The target was a PadR family transcriptional regulator from Eubacteriales, or possibly one domain of it, and the binder was an antibody Fv.

Target sequence: MARGRSNFKMGTVEMIVLFLLQKQNLYGYQLTTLIKKQSNGNVIVTESTLYPTLYKLLKNGYISDREMPIGKRRIRVYYHLEDAGKDCLADLLEDYHEITVGIERILTSNLEFTEGKDESGD

Starting heavy (VH) and light (VL) sequences: VH: EVQLQQSGAELVRPGALVKLSCKASGFTLTSGYMHWVKQRPEQGLEWIGRIRPRKGKIIYDPKFQGKASITADTSSNTAYLQLSSLTSEDTAVYYCARLNLANYYQPLDYWGQGTSVTVSS VL: DIQMTQSPASLSVSVGETVTITCRASENIIKYLAWYQQKQGKSPQLLVYAASNLADGVPSRFSGSGSGTQYSLKINSLQSEDFGNYYCQHNIVGLPSTFGGGTKLEIK

Predicted starting complex, target first:
Amino acid sequence: MARGRSNFKMGTVEMIVLFLLQKQNLYGYQLTTLIKKQSNGNVIVTESTLYPTLYKLLKNGYISDREMPIGKRRIRVYYHLEDAGKDCLADLLEDYHEITVGIERILTSNLEFTEGKDESGD
Amino acid sequence: EVQLQQSGAELVRPGALVKLSCKASGFTLTSGYMHWVKQRPEQGLEWIGRIRPRKGKIIYDPKFQGKASITADTSSNTAYLQLSSLTSEDTAVYYCARLNLANYYQPLDYWGQGTSVTVSS
Amino acid sequence: DIQMTQSPASLSVSVGETVTITCRASENIIKYLAWYQQKQGKSPQLLVYAASNLADGVPSRFSGSGSGTQYSLKINSLQSEDFGNYYCQHNIVGLPSTFGGGTKLEIK
Repeated sequence: MARGRSNFKMGTVEMIVLFLLQKQNLYGYQLTTLIKKQSNGNVIVTESTLYPTLYKLLKNGYISDREMPIGKRRIRVYYHLEDAGKDCLADLLEDYHEITVGIERILTSNLEFTEGKDESGD
Repeated sequence: EVQLQQSGAELVRPGALVKLSCKASGFTLTSGYMHWVKQRPEQGLEWIGRIRPRKGKIIYDPKFQGKASITADTSSNTAYLQLSSLTSEDTAVYYCARLNLANYYQPLDYWGQGTSVTVSS
Repeated sequence: DIQMTQSPASLSVSVGETVTITCRASENIIKYLAWYQQKQGKSPQLLVYAASNLADGVPSRFSGSGSGTQYSLKINSLQSEDFGNYYCQHNIVGLPSTFGGGTKLEIK
């Protein structure tokens, strides 16, 4: 059972990260902790998944980073949602909702087949 | 602050064409959808359609296919509704209303003030 | 298209009464349902989203409920500012949307 929810990582992790950052600037440990806590443990994003995701978002200009002192000797890297990232988030949320509506309709419907025109006898 | 400012009242003749505008401020049109809604005098709300300005994708109610044309200009942050071949049935107040995808569960959270279109023979 | 049937078409009631407005969808709309209030001469305003959540600033005397094809808006202890028109709307992403026929709430 080590496989977990590995296929969740695709566009969904990017969407979740961007969604959280629209609320406030956050650093990596906050992101992993919030995702686990707010999902009641049903969504786990490890550092090995998170930081490549953050790198991709930085490279695309969807987020920016900044170092902030948190005492005399400690520096944290906070992430900030950029305007291009807000547009990306909107696109990802649109896709997510269209897909989940589609899935819910499948799960609540009977089979419906479309009859072929070529089989109609003329 | 989020606002939708619609163009002024129109008095037009049957068969004419009118183009209404809805200028957004306090947010960008790329954040979601712009919807258009018709309300005839003393009648209910009729959904016309909506545009995703970032992608240009449009969905219309079938009753407005061929009557309405929805467009948007992201550079001016303005959405448009064009009505063609006007008849007395088109006399109504027309509203624009937004859906912000970041708050996708809260549809049509901000509405314009409405534009009155009167079609008189 | 998904049709929304709203009832009643009108109500004549007194301040302090409790009212219920219903909305039936022709297909399962999986709680993608909103309620709007429109006062005379004004634009509609969002009251309830996702069937049961109050929009910001909406008094707690309003509540929404329902699932599947059956939804309701309830107003407890009606206030004078609550008179006006009420509309339901389904808002399934990717489909044409529709409004219910509306309910005119008048003071008795």

The site was a helical surface comprising F19, Q22 and much of the stretch from K86 to R105, where the acidic D87, D91, E94 and D95 lay among L89, A90, L93, H97 and V101. Numbering is sequential along each chain; binder residues are marked heavy or light, and unmarked residues belong to the target. All structures and changes in binding were predicted, and none was measured. Each mutant was built on and compared with the template, the best design up to that point.

The predicted consequence of heavy A102L was strengthened binding. This CDR-H3 alanine had only grazed F19, Q22 and L93, whereas leucine rested against K86, L89 and A90. The longer nonpolar side chain probably covered surface that a methyl group could not reach. This mutant became the template.

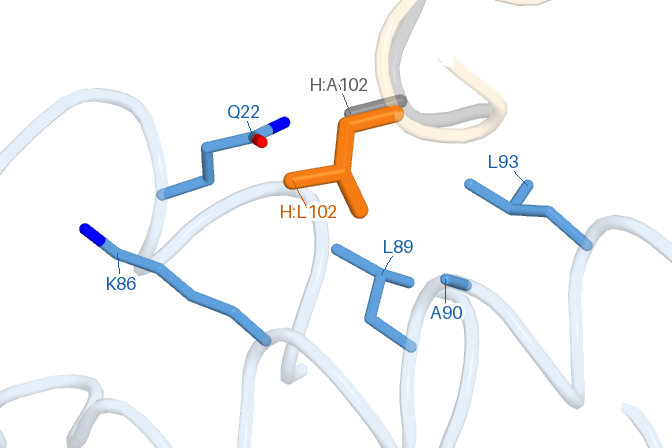
Heavy A102L beside Q22, K86, L89, A90 and L93, with the old side chain gray, the new one orange and target residues blue. These views use one predicted model apiece and draw its polar contacts as dashes; only those that persist from model to model count as bonds in the text.

Heavy K55E+L101P was a severe regression in predicted binding. The CDR-H2 lysine had formed salt bridges with E94 and D95, and the CDR-H3 leucine had lain against A90 and E94. The mutant could not be placed reliably on the target. Glutamate may have been repelled by the acids, proline may have distorted the loop, or both.

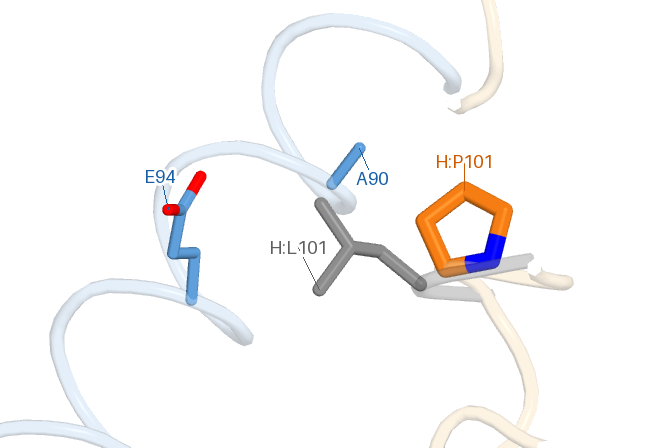
Heavy L101P with target A90 and E94.

Under heavy L102W+Y104H, modelled binding was impaired. Tryptophan kept the leucine's contacts and added a hydrogen bond to the K86 backbone, but histidine, also in CDR-H3, did not sustain the tyrosine's packing against H97. That loss offered one explanation, although the bulky indole may also have fitted poorly.

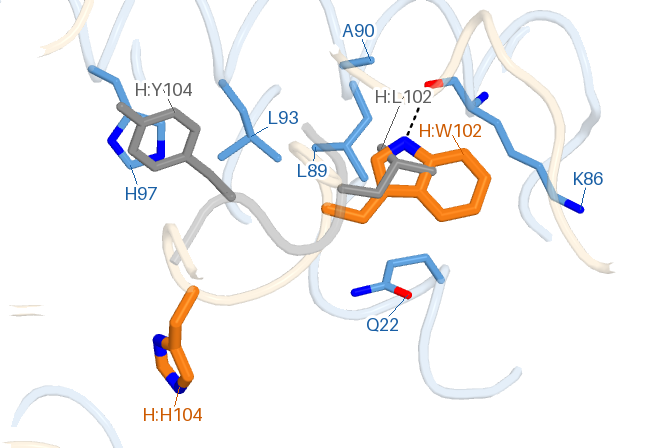
Heavy L102W+Y104H with target Q22, K86, L89, A90, L93 and H97.

With light V93I, predicted affinity showed no real departure from the template. The CDR-L3 valine already touched H97 and E98, and isoleucine reached E94 as well. An extra carbon beside a charged residue apparently added little, and the mutation was not kept.

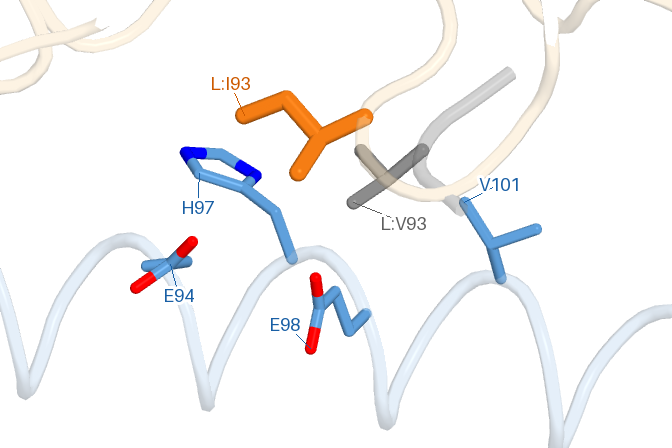
Light V93I with target E94, H97, E98 and V101.

For heavy Y33F+light L95M, the computed change in binding was negligible. Phenylalanine in CDR-H1 lost the tyrosine's hydrogen bond to E94 but still lay against it, suggesting that the hydroxyl was dispensable. Methionine in CDR-L3, like the leucine before it, only brushed R105. Heavy Q106 gained contact with H97.

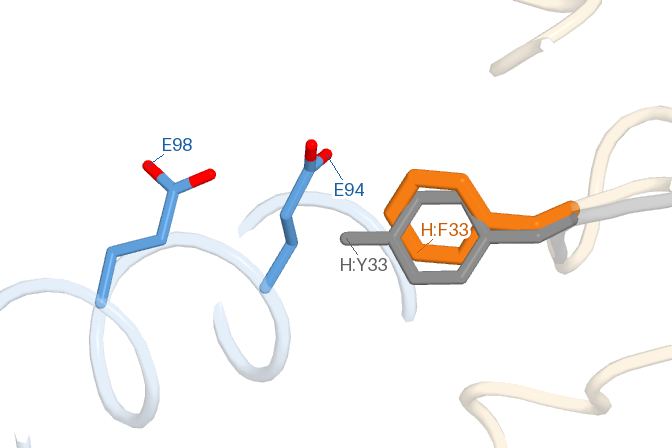
Heavy Y33F with target E94 and E98.

Carrying heavy R54V+K55R, the binder was predicted to interact more weakly than the template. Heavy R54 in CDR-H2 had both packed and formed salt bridges with D87 and D91, and valine held neither. The new arginine added D91 to the lysine's partners, and heavy K57 paired with E94, but these gains apparently did not compensate.

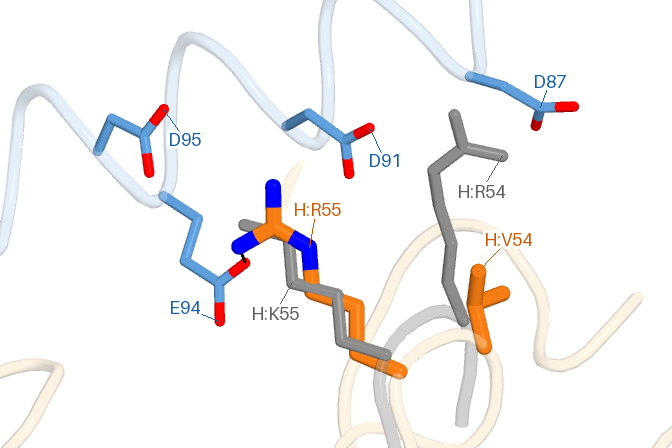
Heavy R54V+K55R with target D87, D91, E94 and D95.

Heavy S31T+K55R strengthened predicted binding. The CDR-H1 serine had skimmed D87 and A90, while threonine settled against K86. Arginine again bridged D91, E94 and D95, an arrangement suited to its broad guanidinium group, and heavy Q106 met H97. Neither mutation was tested alone, so the credit could not be divided. Both entered the template.

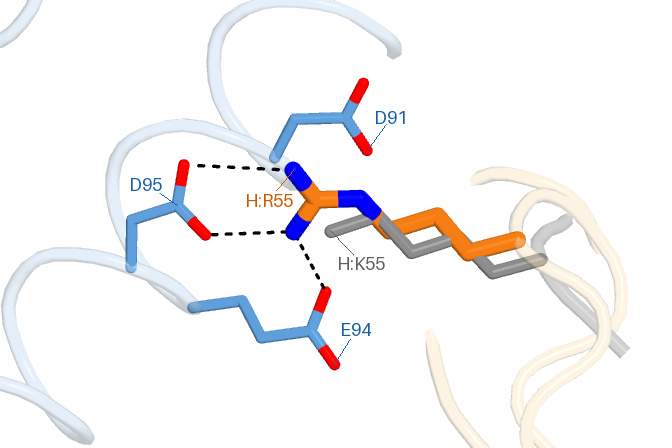
Heavy K55R with target D91, E94 and D95.

Light V93I, repeated on this template, brought essentially no change in modelled binding. Isoleucine again added E94 to its contacts. Heavy Y105 took over from heavy Q106 against H97, while heavy Y104 lost a backbone hydrogen bond to H97 and light I92 left V101. These contacts seemed able to rearrange at little net cost.

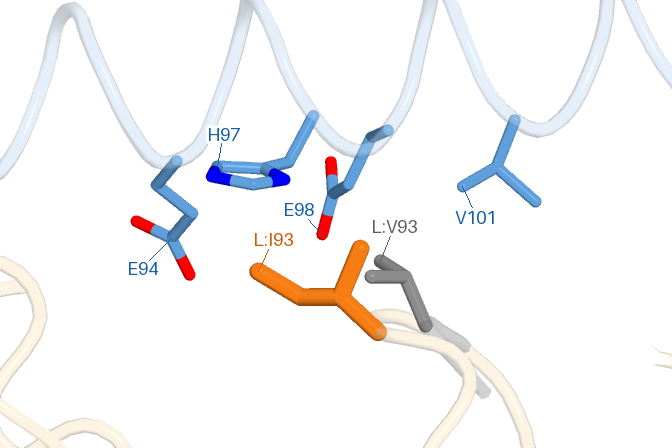
Light V93I with target E94, H97, E98 and V101.

Under light I92T+V93I, predicted binding was preserved. Threonine, β-branched like the isoleucine it replaced, stayed against V101, and the neighbouring new isoleucine touched only the valine's partners, H97 and E98. This part of CDR-L3 appeared to tolerate modest changes in size and polarity.

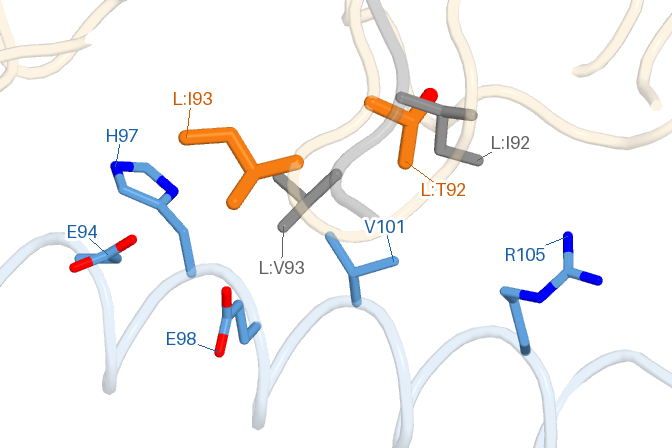
Light I92T+V93I with target E94, H97, E98, V101 and R105.

With heavy T31Q+Q106Y, computed affinity declined. The flexible glutamine in CDR-H1 made only glancing contact with K86, D87 and A90, where threonine had sat against K86. Tyrosine in CDR-H3 gave up the contact with H97, while heavy K57 gained a salt bridge to E94. Because heavy Q106 had already left H97 without penalty, the CDR-H1 change was the likelier cause, though it was not isolated.

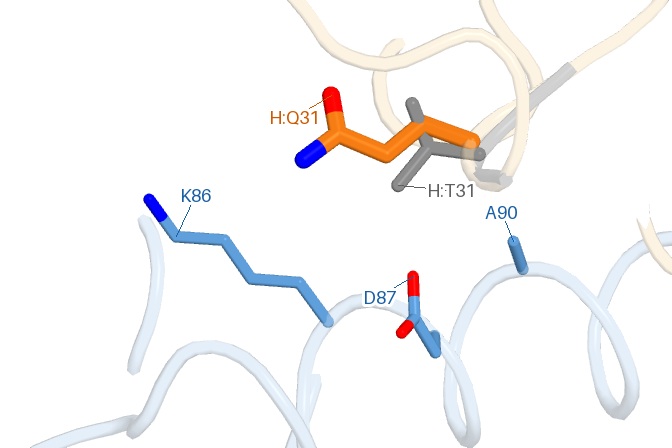
Heavy T31Q with target K86, D87 and A90.

For heavy T28I+R54Y, the prediction was a large decrease in binding. Heavy position 28 in CDR-H1 went from no lasting contact to a marginal one with D83. Tyrosine surrendered the arginine's salt bridges to D87 and D91 and scarcely reached D91. Heavy R55 also lost its packing on D91 and its bridge to E94, and heavy R52 shifted its packing from E94 to A90. Removing one charge had probably unsettled its neighbours.

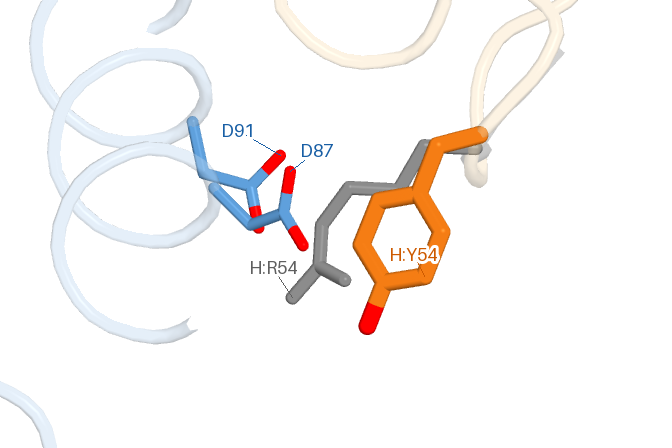
Heavy R54Y with target D87 and D91.

Carrying heavy G32A+light V93I, the binder roughly matched the template in predicted binding. Neither glycine nor alanine at this CDR-H1 position engaged the target steadily. Isoleucine once more reached E94, and heavy T31 gained contact with A90, without evident benefit.

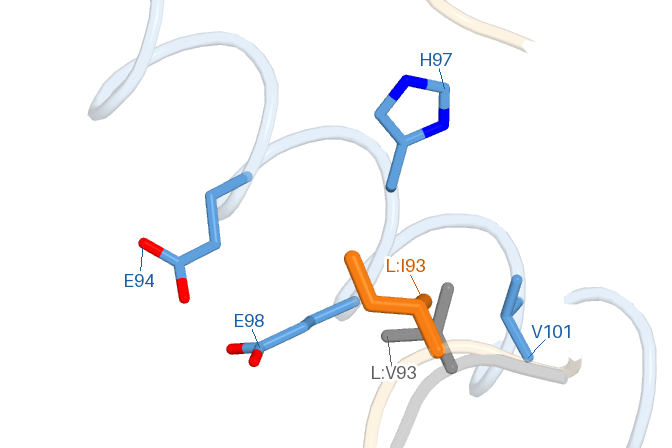
Light V93I with target E94, H97, E98 and V101.

Heavy N103T+light I30L preserved computed binding. The CDR-H3 position had no persistent partner before or after, while leucine in CDR-L1 kept the contact with E104 and added V101. Heavy K57 paired with E94, and heavy Y105 replaced heavy Q106 at H97. Exchanging similar aliphatic residues at this end of the site seemed to matter little.

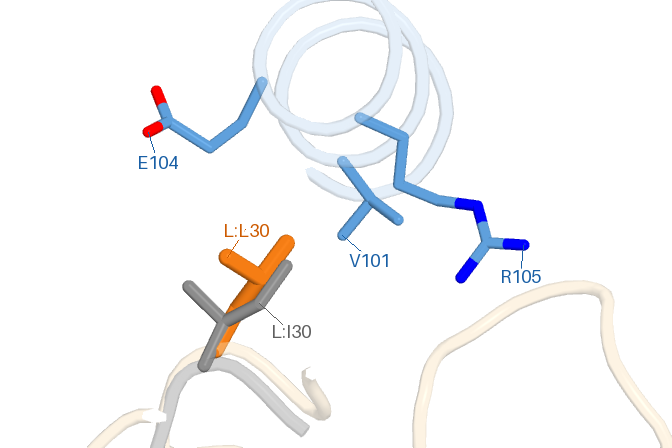
Light I30L with target V101, E104 and R105.

Heavy R52T+R54A fell far below the template in predicted binding. These CDR-H2 arginines had between them bridged D87, D91 and E94; threonine only grazed E94, and alanine had no stable contact. Heavy L101 also came away from E94 and heavy L102 from K86. A new hydrogen bond from light N28 to T108 was presumably a poor exchange for the lost charge pairing.

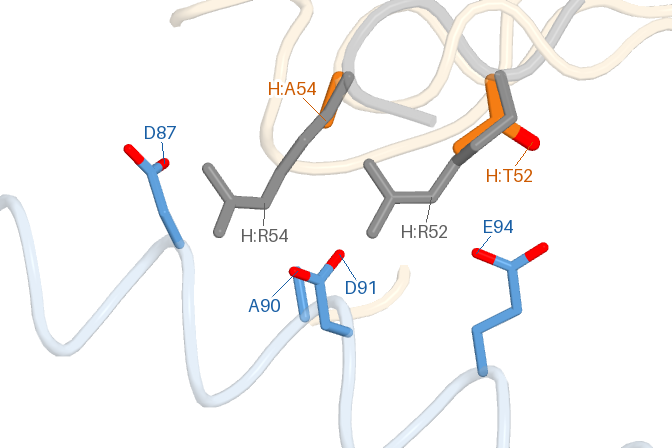
Heavy R52T+R54A with target D87, A90, D91 and E94.

Under heavy T30N+light Y32L, modelled binding was preserved. Asparagine in CDR-H1 touched D87 without the threonine's hydrogen bond, and leucine in CDR-L1 stayed on V101 but lost the tyrosine's bond to H97. Heavy L102 let go of Q22 and K86, and heavy Y104 of Y96. New contacts from heavy T31 to A90, heavy Y105 to H97 and light N28 to T108 may have offset these losses.

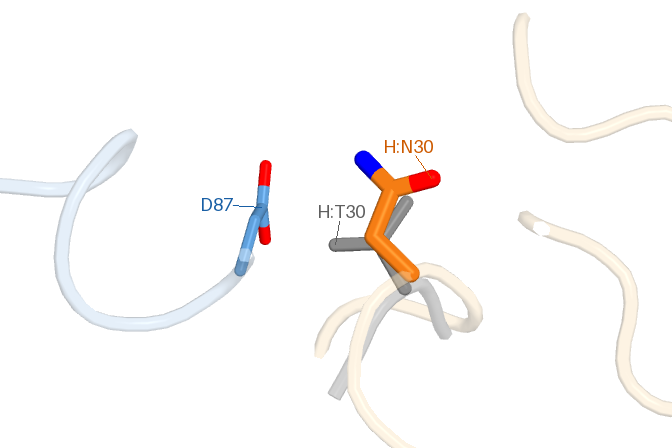
Heavy T30N with target D87.

With heavy T30I+L102Y, predicted affinity declined. Isoleucine lost the hydrogen bond to D87 and made little contact. Tyrosine lay against L89, A90 and L93 and bonded to the K86 backbone, but lacked the leucine's packing on K86 and backbone bond to Q22. Heavy T31 moved from K86 to A90, and heavy Y104 loosened from Y96 and H97. Similar shifts had been tolerated in the preceding mutant, so the contacts did not explain the decline well. As with tryptophan, aromatic bulk at heavy 102 was a possible cause.

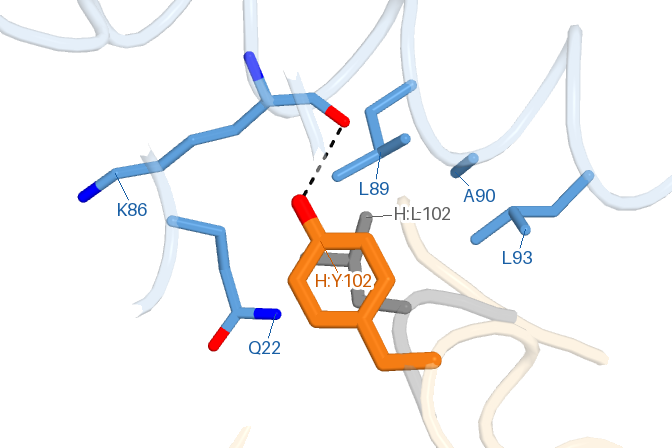
Heavy L102Y with target Q22, K86, L89, A90 and L93.

For heavy Y33R+R55M, computed binding decreased. Arginine in CDR-H1 replaced the tyrosine's hydrogen bond and packing at E94 with a salt bridge, and light Y32 gained packing on H97. The uncharged methionine, however, lost the bridges to D91, E94 and D95 and hardly touched D91. A charge placed elsewhere apparently could not substitute, although the lost ring may also have mattered.

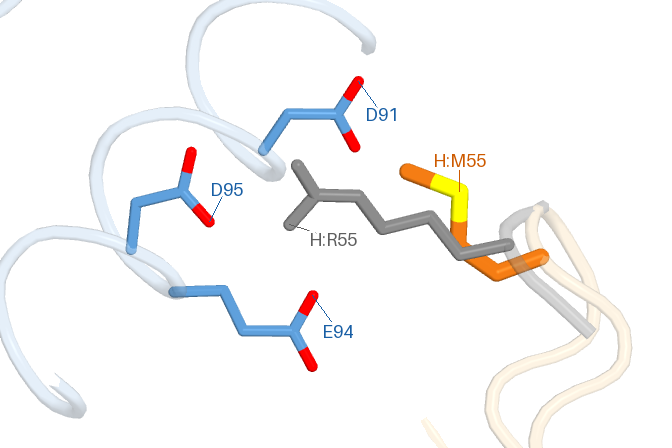
Heavy R55M with target D91, E94 and D95.

The best design overall was therefore heavy S31T+K55R+A102L, with the light chain unchanged. Its interface was modelled with confidence, and its predicted binding was far better than that of the starting design.

Final sequences: VH: EVQLQQSGAELVRPGALVKLSCKASGFTLTTGYMHWVKQRPEQGLEWIGRIRPRRGKIIYDPKFQGKASITADTSSNTAYLQLSSLTSEDTAVYYCARLNLLNYYQPLDYWGQGTSVTVSS VL: DIQMTQSPASLSVSVGETVTITCRASENIIKYLAWYQQKQGKSPQLLVYAASNLADGVPSRFSGSGSGTQYSLKINSLQSEDFGNYYCQHNIVGLPSTFGGGTKLEIK

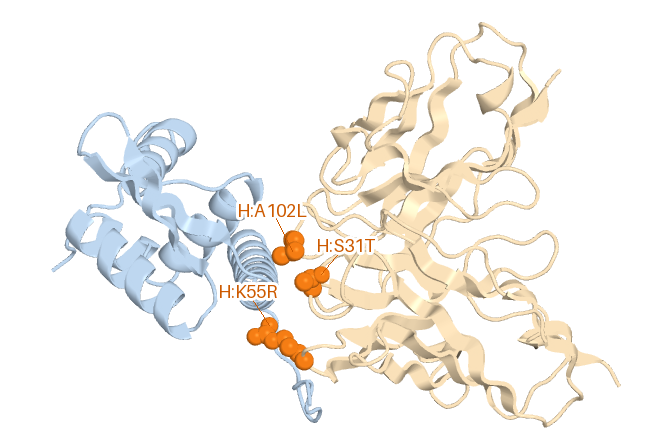
The final complex, with the target pale blue, the binder pale orange and the side chains that differ from the start as orange spheres.

Above all, the predictions favored positive charge facing D87, D91, E94 and D95, supplied by arginines at heavy 52, 54 and 55. Beside this cluster they favored leucine at heavy 102 against K86, L89 and A90, with the compact threonine at heavy 31 accompanying the arginine at heavy 55. They also supported retaining heavy L101 over A90 and E94, heavy Y104 against F19, Y96 and H97, and an aromatic ring at heavy 33, although these were only altered alongside other mutations. The light-chain contacts around H97, E98, V101 and E104 accepted moderate substitutions without predicted gain. The changes to avoid, each seen only in paired mutations, were neutral or acidic replacements for the CDR-H2 charges, proline at heavy 101 and large aromatic residues at heavy 102.